# Mutations at the interface of a minibinder and arsenate reductase

Target, arsenate reductase (glutaredoxin): MSYIYYHNPRCRKSRETLEFLKEKGVEPELFFYLKTPPSFSELKEVIEKLGIKPLELIRKNEKIYKEQFKGKDFTDDQWIEIMVENPKLIERPILITEEKAVIGRPKENVLELI

Starting minibinder, 73 residues: QSFYEAVFELFLEMAIELLAENGIHYSPNDEKFVREIREDYNIFLAEYGNIIGKMSDKQLKKLIMEDLVDMLI

This is the structural model for those sequences.
């Protein structure tokens, strides 16, 4: 089984869920999305695997969201573009397989895919 | 030493406050929690420790909050 992991090493939840995966014998391929943002098509595919609306993936506590994007009526594709341009907005961690993805907060969510 | 410990106390207070705003409640007397926040503080200091002594109180609080949101939320 091939696993990709959207990781922010500064984020405690991202580190904790990665350690939980290791305890379960899973070593995902790490994707450092803050250094190398996903493409539009890559992120759109992840969101489809998550089974959510793009706006549900956005970190609404971020200052840039509150100041520039909150309350605006954007399309799903526009929200994806916003996250590609502002990768700090992407909720993390995310565990991704060929067919499905989950947001790994709480860490036990990853049990759905492993 | 006194300065960096005073900044840690501020960092811890702000962390507890931020977590409470998000429905997560910790006591400053929870030794495990305080140790975990100290680890986060050491990461903060590794990045910003050389410049925080020159910041105003307002600038420092802004930086700490932005970093805590990234780490804890």
């Amino acid at each position: 089984m091939s696993y990709i992991y959207y990781h922010n090493p500064r984020c405690r939840k991202s580190r904790e869920t990665l350690e939980f995966l290791k305890e379960k014998g899973v070593e995902p391929e790490l994707f450092f999305y803050l250094k190398t943002p996903p493409s539009f098509s890559e992120l759109k595919e992840v969101i489809e695997k998550l089974g959510i609306k793009p706006l549900e993936l956005i970190r609404k506590n971020e200052k840039i969201y509150k100041e520039q994007f909150k309350g605006k009526d954007f399309t799903d594709d526009q929200w994806i573009e916003i996250m590609v341009e502002n990768p700090k907005l992407i909720e993390r961690p995310i565990l991704i397989t060929e067919e499905k993805a989950v947001i790994g907060r709480p860490k036990e969510n990853v049990l759905e895919l492993i | 030493q006194s300065f960096y410990e005073a900044v840690f106390e501020l960092f811890l207070e702000m962390a507890i406050e931020l977590l409470a705003e998000n429905g997560i409640h910790y006591s400053p007397n929870d030794e495990k929690f305080v140790r975990e926040i100290r680890e986060d503080y050491n990461i903060f200091l590794a990045e910003y420790g050389n410049i925080i002594g020159k910041m105003s109180d307002k600038q420092l609080k802004k930086l700490i909050m932005e970093d805590l949101v990234d780490m804890l939320i």

The target site is rich in positive charge. Its loops present Arg10, Arg59 and Arg92 alongside Asn8 and Asn61, a helix carries Arg12, Arg15 and the acidic Glu16, and a strand supplies Arg105. The binder meets this surface mainly through helix 2, helix 3 and its C-terminal residue.

All structures here are generated by a model, and all effects on binding are predicted from them rather than measured. Each variant is made from, and compared with, the working design, meaning the best design up to that point.

## Contacts around target Arg10 and Arg12

Glu36Gln removes the charge from a binder residue in helix 2 that forms a salt bridge and a backbone hydrogen bond with target Arg12. The mutation is predicted to be affinity-neutral and is not kept. Gln36 only grazes Arg12, which suggests that this salt bridge brings little net benefit.

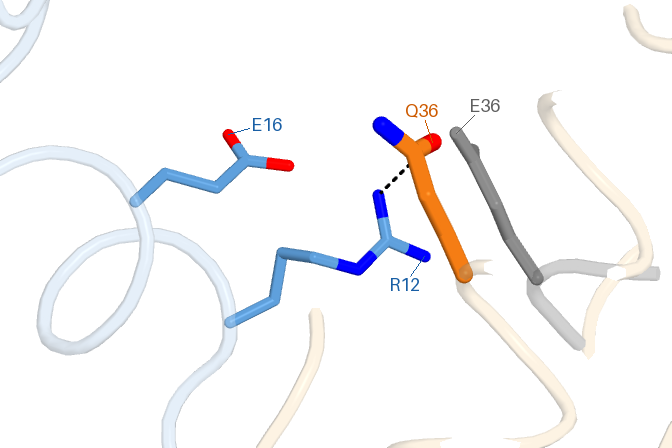
Glu36Gln near target Arg12 and Glu16, with the old side chain in gray, the new one in orange and target residues in blue. Here and below, any dashes link polar atoms that lie close in one sampled model; the description keeps to bonds found in a majority of the models.

Met71Tyr alters a helix 3 residue that rests against target Arg10 and shares a main-chain hydrogen bond with target Arg12. Predicted target engagement is reduced, so Met71 stays. The variant cannot be placed reliably on the target, leaving no contacts to explain the result; a rigid ring may fit less well than flexible methionine.

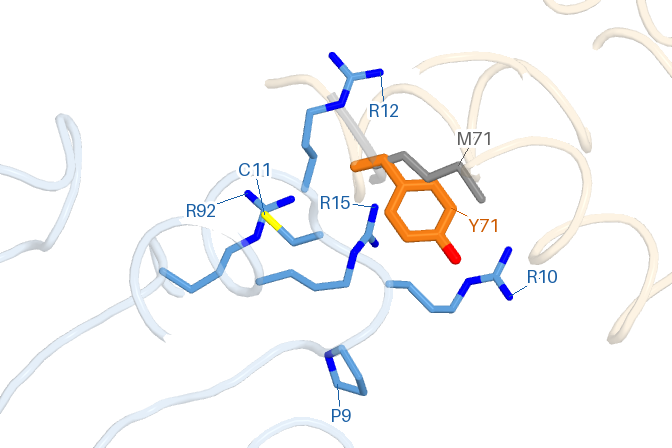
Met71Tyr with the surrounding target residues, including Arg10, Cys11 and Arg12.

Asp70Glu lengthens a helix 3 side chain that hydrogen-bonds to target Asn8 and forms salt bridges with target Arg10 and Arg92. Versus the working design, this variant is predicted to be a far stronger binder, and it is carried forward. Glu70 retains the Asn8 bond, the Arg10 bridge and a backbone hydrogen bond to Arg92. It gives up the Arg92 bridge and now packs against Arg10, while binder Met71 ceases to. The extra methylene may provide a better fit along that arginine.

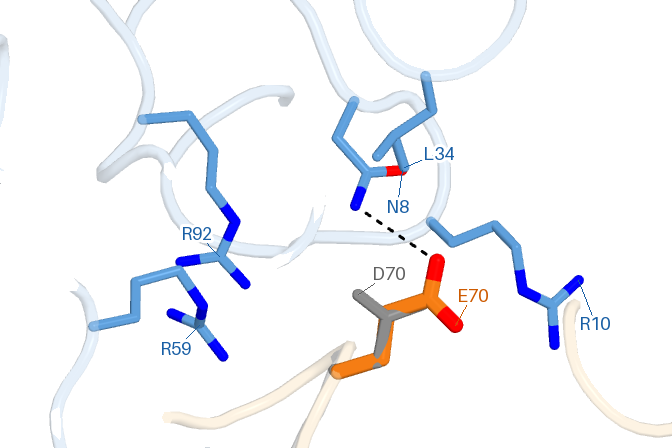
Asp70Glu among target Asn8, Arg10, Leu34, Arg59 and Arg92.

## The binder's C-terminus

Ile73Glu puts an acidic side chain on the last binder residue, which lies against target Asn61 and makes backbone hydrogen bonds to target Arg59 and Arg105. With it, the binder ranks below the working design in predicted affinity, and the mutation is dropped. Glu73 still packs against Asn61 and adds a hydrogen bond to it, and binder Glu70 gains a salt bridge to target Lys88, but the Arg59 bond is lost. The added polar contacts apparently do not make up for a hydrophobic side chain.

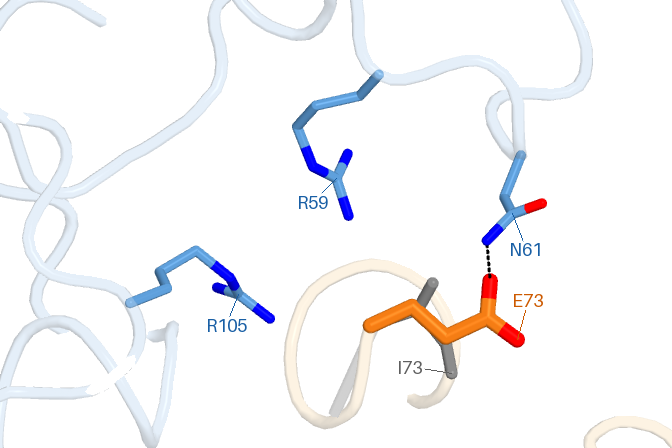
Ile73Glu beside target Arg59, Asn61 and Arg105.

Ile73Leu replaces the same isoleucine, next to target Asn61, with its isomer. The binder bearing it is expected to hold the target better and becomes the working design. Leu73 makes the same contacts as isoleucine, and binder Met71 again lies against target Arg10. Moving the branch away from the backbone may let the end of the chain settle more comfortably.

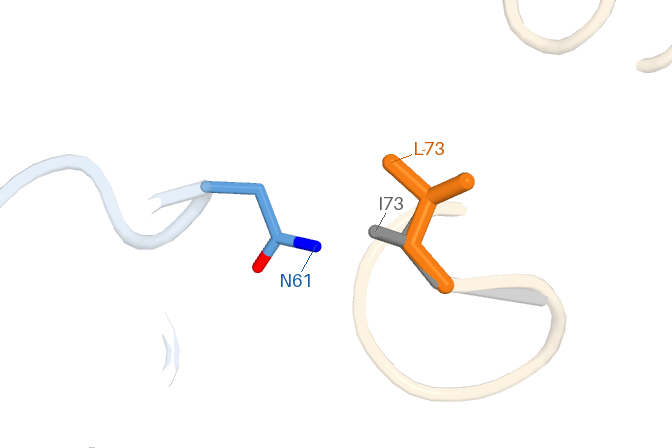
Ile73Leu next to target Asn61.

## Helix 2 and the end of helix 3

Ile37Trp enlarges a helix 2 residue that only brushes target Arg12. The prediction classes it as strongly affinity-reducing, and Ile37 remains. Trp37 does pack against Arg12, so the contacts alone do not explain the loss. The indole may be too bulky for this part of the interface.

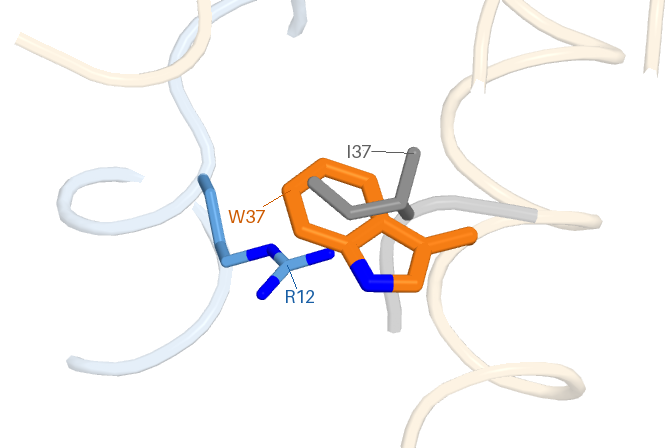
Ile37Trp next to target Arg12.

Ile43Gln and Glu70Asp are made together. Binder Ile43 leans on target Arg15, while Glu70 contacts target Asn8, Arg10 and Arg92. Computed engagement falls far below that of the working design, and neither mutation is kept. Gln43 still lies against Arg15 and adds a backbone hydrogen bond to Arg10. Asp70 regains the Arg92 salt bridge but loses the packing on Arg10 and sits near the like-charged target Glu62. The earlier Asp70Glu result suggests that the reversal contributes, although the share of Gln43 is unknown.

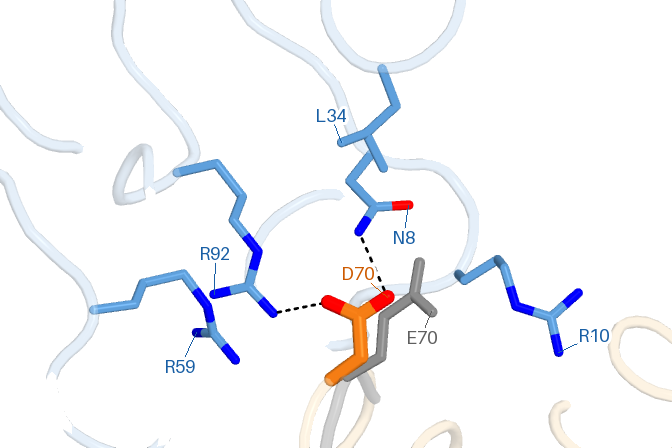
Glu70Asp with target residues including Asn8, Arg10 and Arg92.

Leu73Ala trims the binder side chain that covers target Asn61 to a methyl group. Against the working design, the variant is modelled as much the weaker binder and is set aside. Ala73 keeps the backbone hydrogen bonds to target Arg59 and Arg105 and also bonds to Arg92, but no longer packs against Asn61. Side-chain bulk appears to matter more here than added backbone bonding.

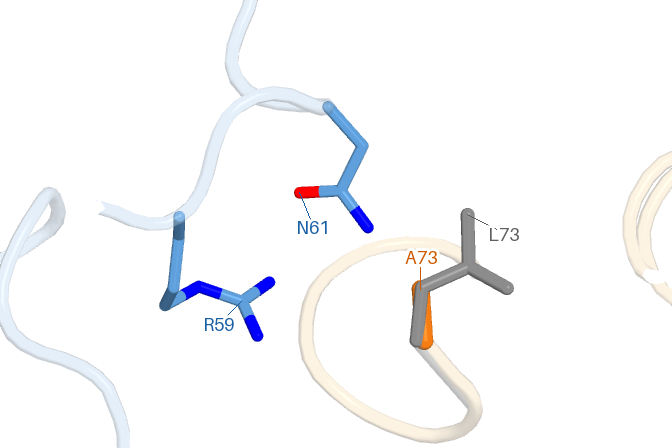
Leu73Ala beside target Arg59 and Asn61.

Tyr48Phe and Asp67Ser both change binder residues near target Arg10, which Tyr48 scarcely reaches and Asp67 holds in a salt bridge. With this pair, predicted affinity ranks alongside that of the working design, which stays unchanged. Phe48 remains marginal, and Ser67 hydrogen-bonds to Arg10. A neutral hydrogen bond may substitute for the charge pair, though the two mutations could also offset each other.

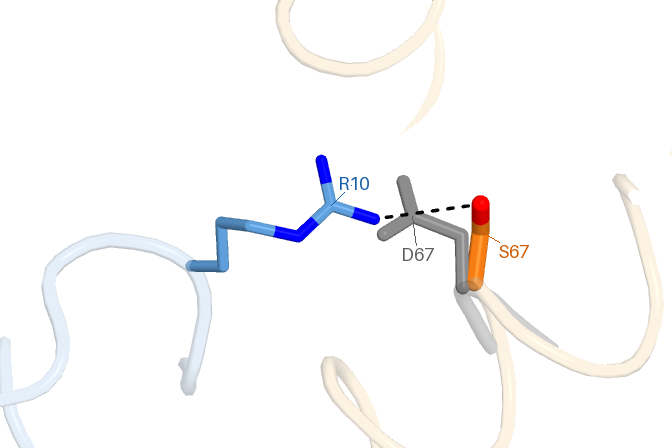
Asp67Ser next to target Arg10.

Asp40Arg reverses the charge of a helix 2 residue that forms salt bridges with target Arg12 and Arg15. The resulting binder is expected to hold the target far less well, so Asp40 is retained. Arg40 loses those bridges and lies against the similarly charged target Arg10, while binder Met71 loses its packing there. Trading attraction for repulsion is the likely cause.

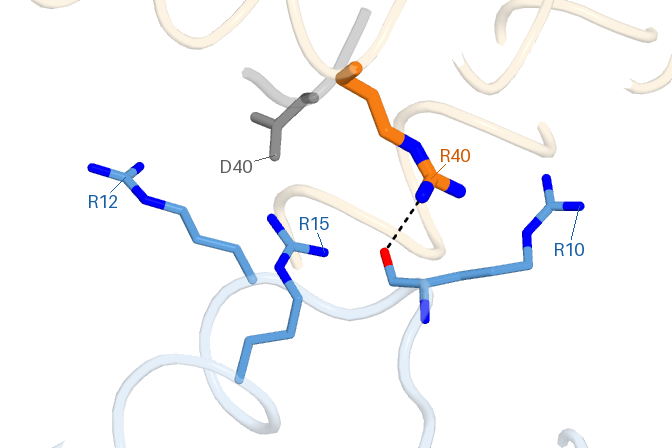
Asp40Arg among target Arg10, Arg12 and Arg15.

Ala46Glu adds an acid at a helix 2 position with no persistent target contact. It is computed to be affinity-neutral and is not adopted. Glu46 finds no steady partner either, suggesting that negative charge does little for this basic site unless it is placed within reach.

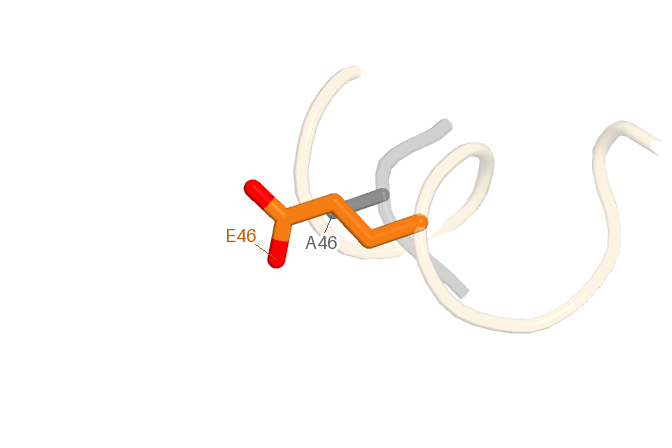
Ala46Glu, with no target residue close enough to be drawn.

Leu73Asn swaps the leucine lying against target Asn61 for a polar residue of similar size. Predicted engagement is greatly reduced, and Leu73 stays. Like alanine, Asn73 makes backbone hydrogen bonds to target Arg59, Arg92 and Arg105 without packing on Asn61. Binder Tyr48 gains packing against target Arg10, whereas Glu70 loses it and approaches target Glu62. The series implies that position 73 needs nonpolar character as well as size.

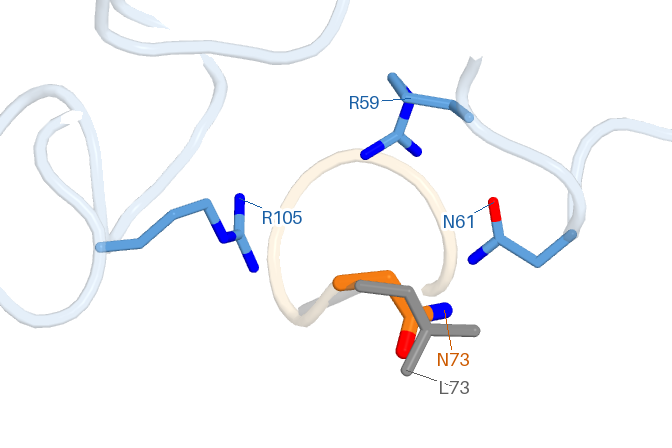
Leu73Asn beside target Arg59, Asn61 and Arg105.

Phe44Glu and Glu47Ile together shift an acid along helix 2. Beforehand, Phe44 only skims target Arg10, while Glu47 packs against it and forms a salt bridge. Relative to the working design, this variant is predicted to bind far more weakly and is discarded. Glu44 takes over the bridge, Ile47 hardly meets Arg10, and binder Met71 loses its packing there, although binder Glu36 gains contact with target Arg12. Poorer packing around Arg10 or loss of the phenyl ring could be responsible; the two mutations cannot be separated.

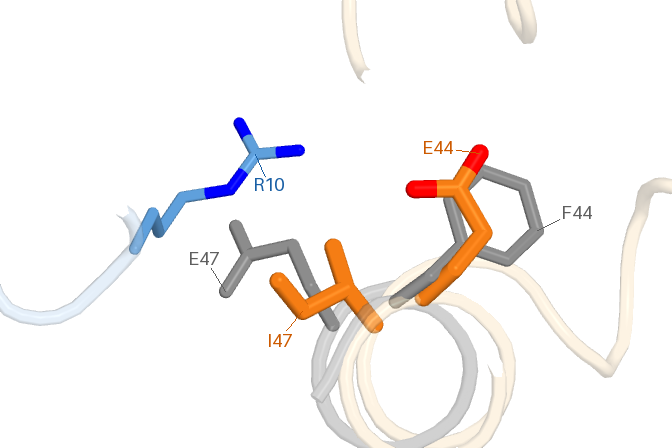
Phe44Glu and Glu47Ile around target Arg10.

## Target Arg12 and its surroundings

Leu72Pro changes a residue at the end of binder helix 3 that lightly touches target Arg12. With proline, the binder ranks far below the working design in predicted affinity, and Leu72 is kept. No dependable bound arrangement emerges, so the contacts offer no explanation. Proline lacks an amide hydrogen and restricts the main chain, which could distort a segment whose neighboring residues make backbone hydrogen bonds with the target.

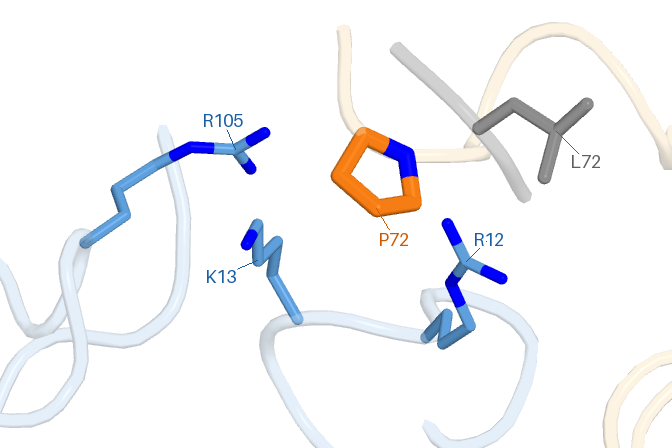
Leu72Pro near target Arg12, Lys13 and Arg105.

Ile37Thr places a smaller, polar side chain where the binder's isoleucine just reaches target Arg12. This binder is expected to grip the target better than the working design and replaces it. Thr37 forms a hydrogen bond to Arg12. Taken with the tryptophan result, this suggests that a compact polar partner suits the arginine better than a large packing surface at this position.

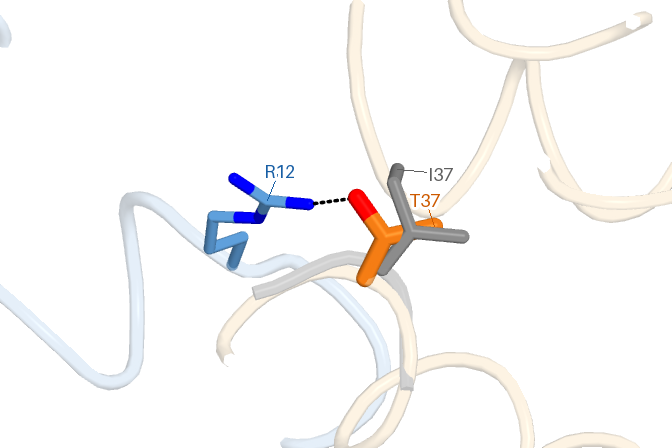
Ile37Thr next to target Arg12.

Glu36Lys and Glu70Val replace two binder acids. Glu36 forms a salt bridge with target Arg12 but lies near target Glu16. Glu70 hydrogen-bonds to target Asn8, packs and pairs with Arg10, and has a backbone hydrogen bond to Arg92. The combination is predicted to be affinity-enhancing, and both mutations are carried forward. Lys36 forms a salt bridge with Glu16, while Val70 keeps only the backbone bond to Arg92. Turning repulsion into attraction at Glu16 may help, and valine may offer nonpolar surface that aspartate lacks, but neither mutation is tested alone.

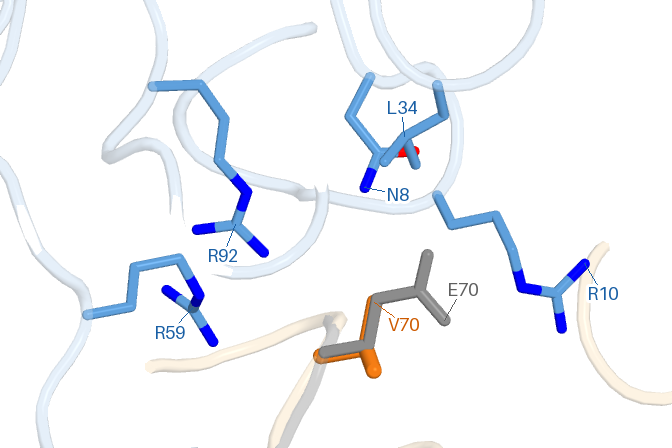
Glu70Val among target Asn8, Arg10, Leu34, Arg59 and Arg92.

## The whole interface

The best design overall: QSFYEAVFELFLEMAIELLAENGIHYSPNDEKFVRKTREDYNIFLAEYGNIIGKMSDKQLKKLIMEDLVVMLL

It differs from the start by Glu36Lys, Ile37Thr, Asp70Val and Ile73Leu. Its predicted binding is far better than that of the starting design, and its interface is modelled with confidence.

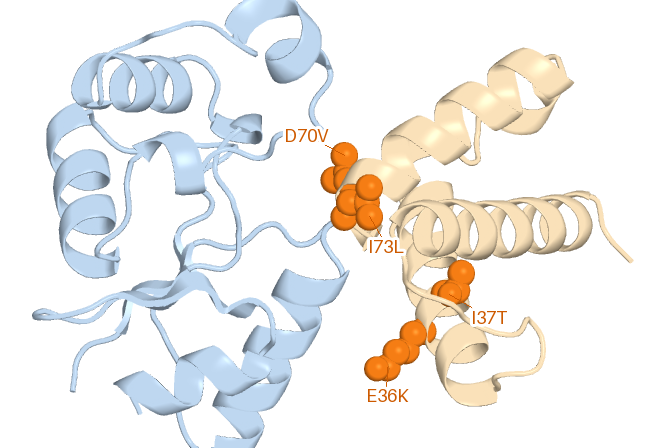
The final complex, with the target in pale blue, the binder in pale orange and side chains that differ from the start as orange spheres.

On binder helix 2, the predictions favor an acid at position 40 to pair with target Arg12 and Arg15, and a small hydrogen-bonding residue at 37 for Arg12. Binder Ile43 lies against target Arg10 and Arg15. Lysine at 36, facing target Glu16, is favored in combination with valine at 70, so a basic site does not call for acids everywhere. Where position 70 is acidic, glutamate is much preferred to aspartate.

On helix 3, the favored design offers target Arg10 a polar partner at 67 and methionine at 71, while Leu72 rests on target Arg12. Backbone hydrogen bonds tie binder positions 70, 71 and 73 to target Arg92, Arg12, Arg59 and Arg105. Leucine is the preferred residue among those tried at 73, although its packing against target Asn61 is not evident in the final model.

The predictions disfavor positive charge at binder position 40, bulky aromatics at 37 or 71, proline at 72, small or polar side chains at 73, and the pairing of Phe44Glu with Glu47Ile.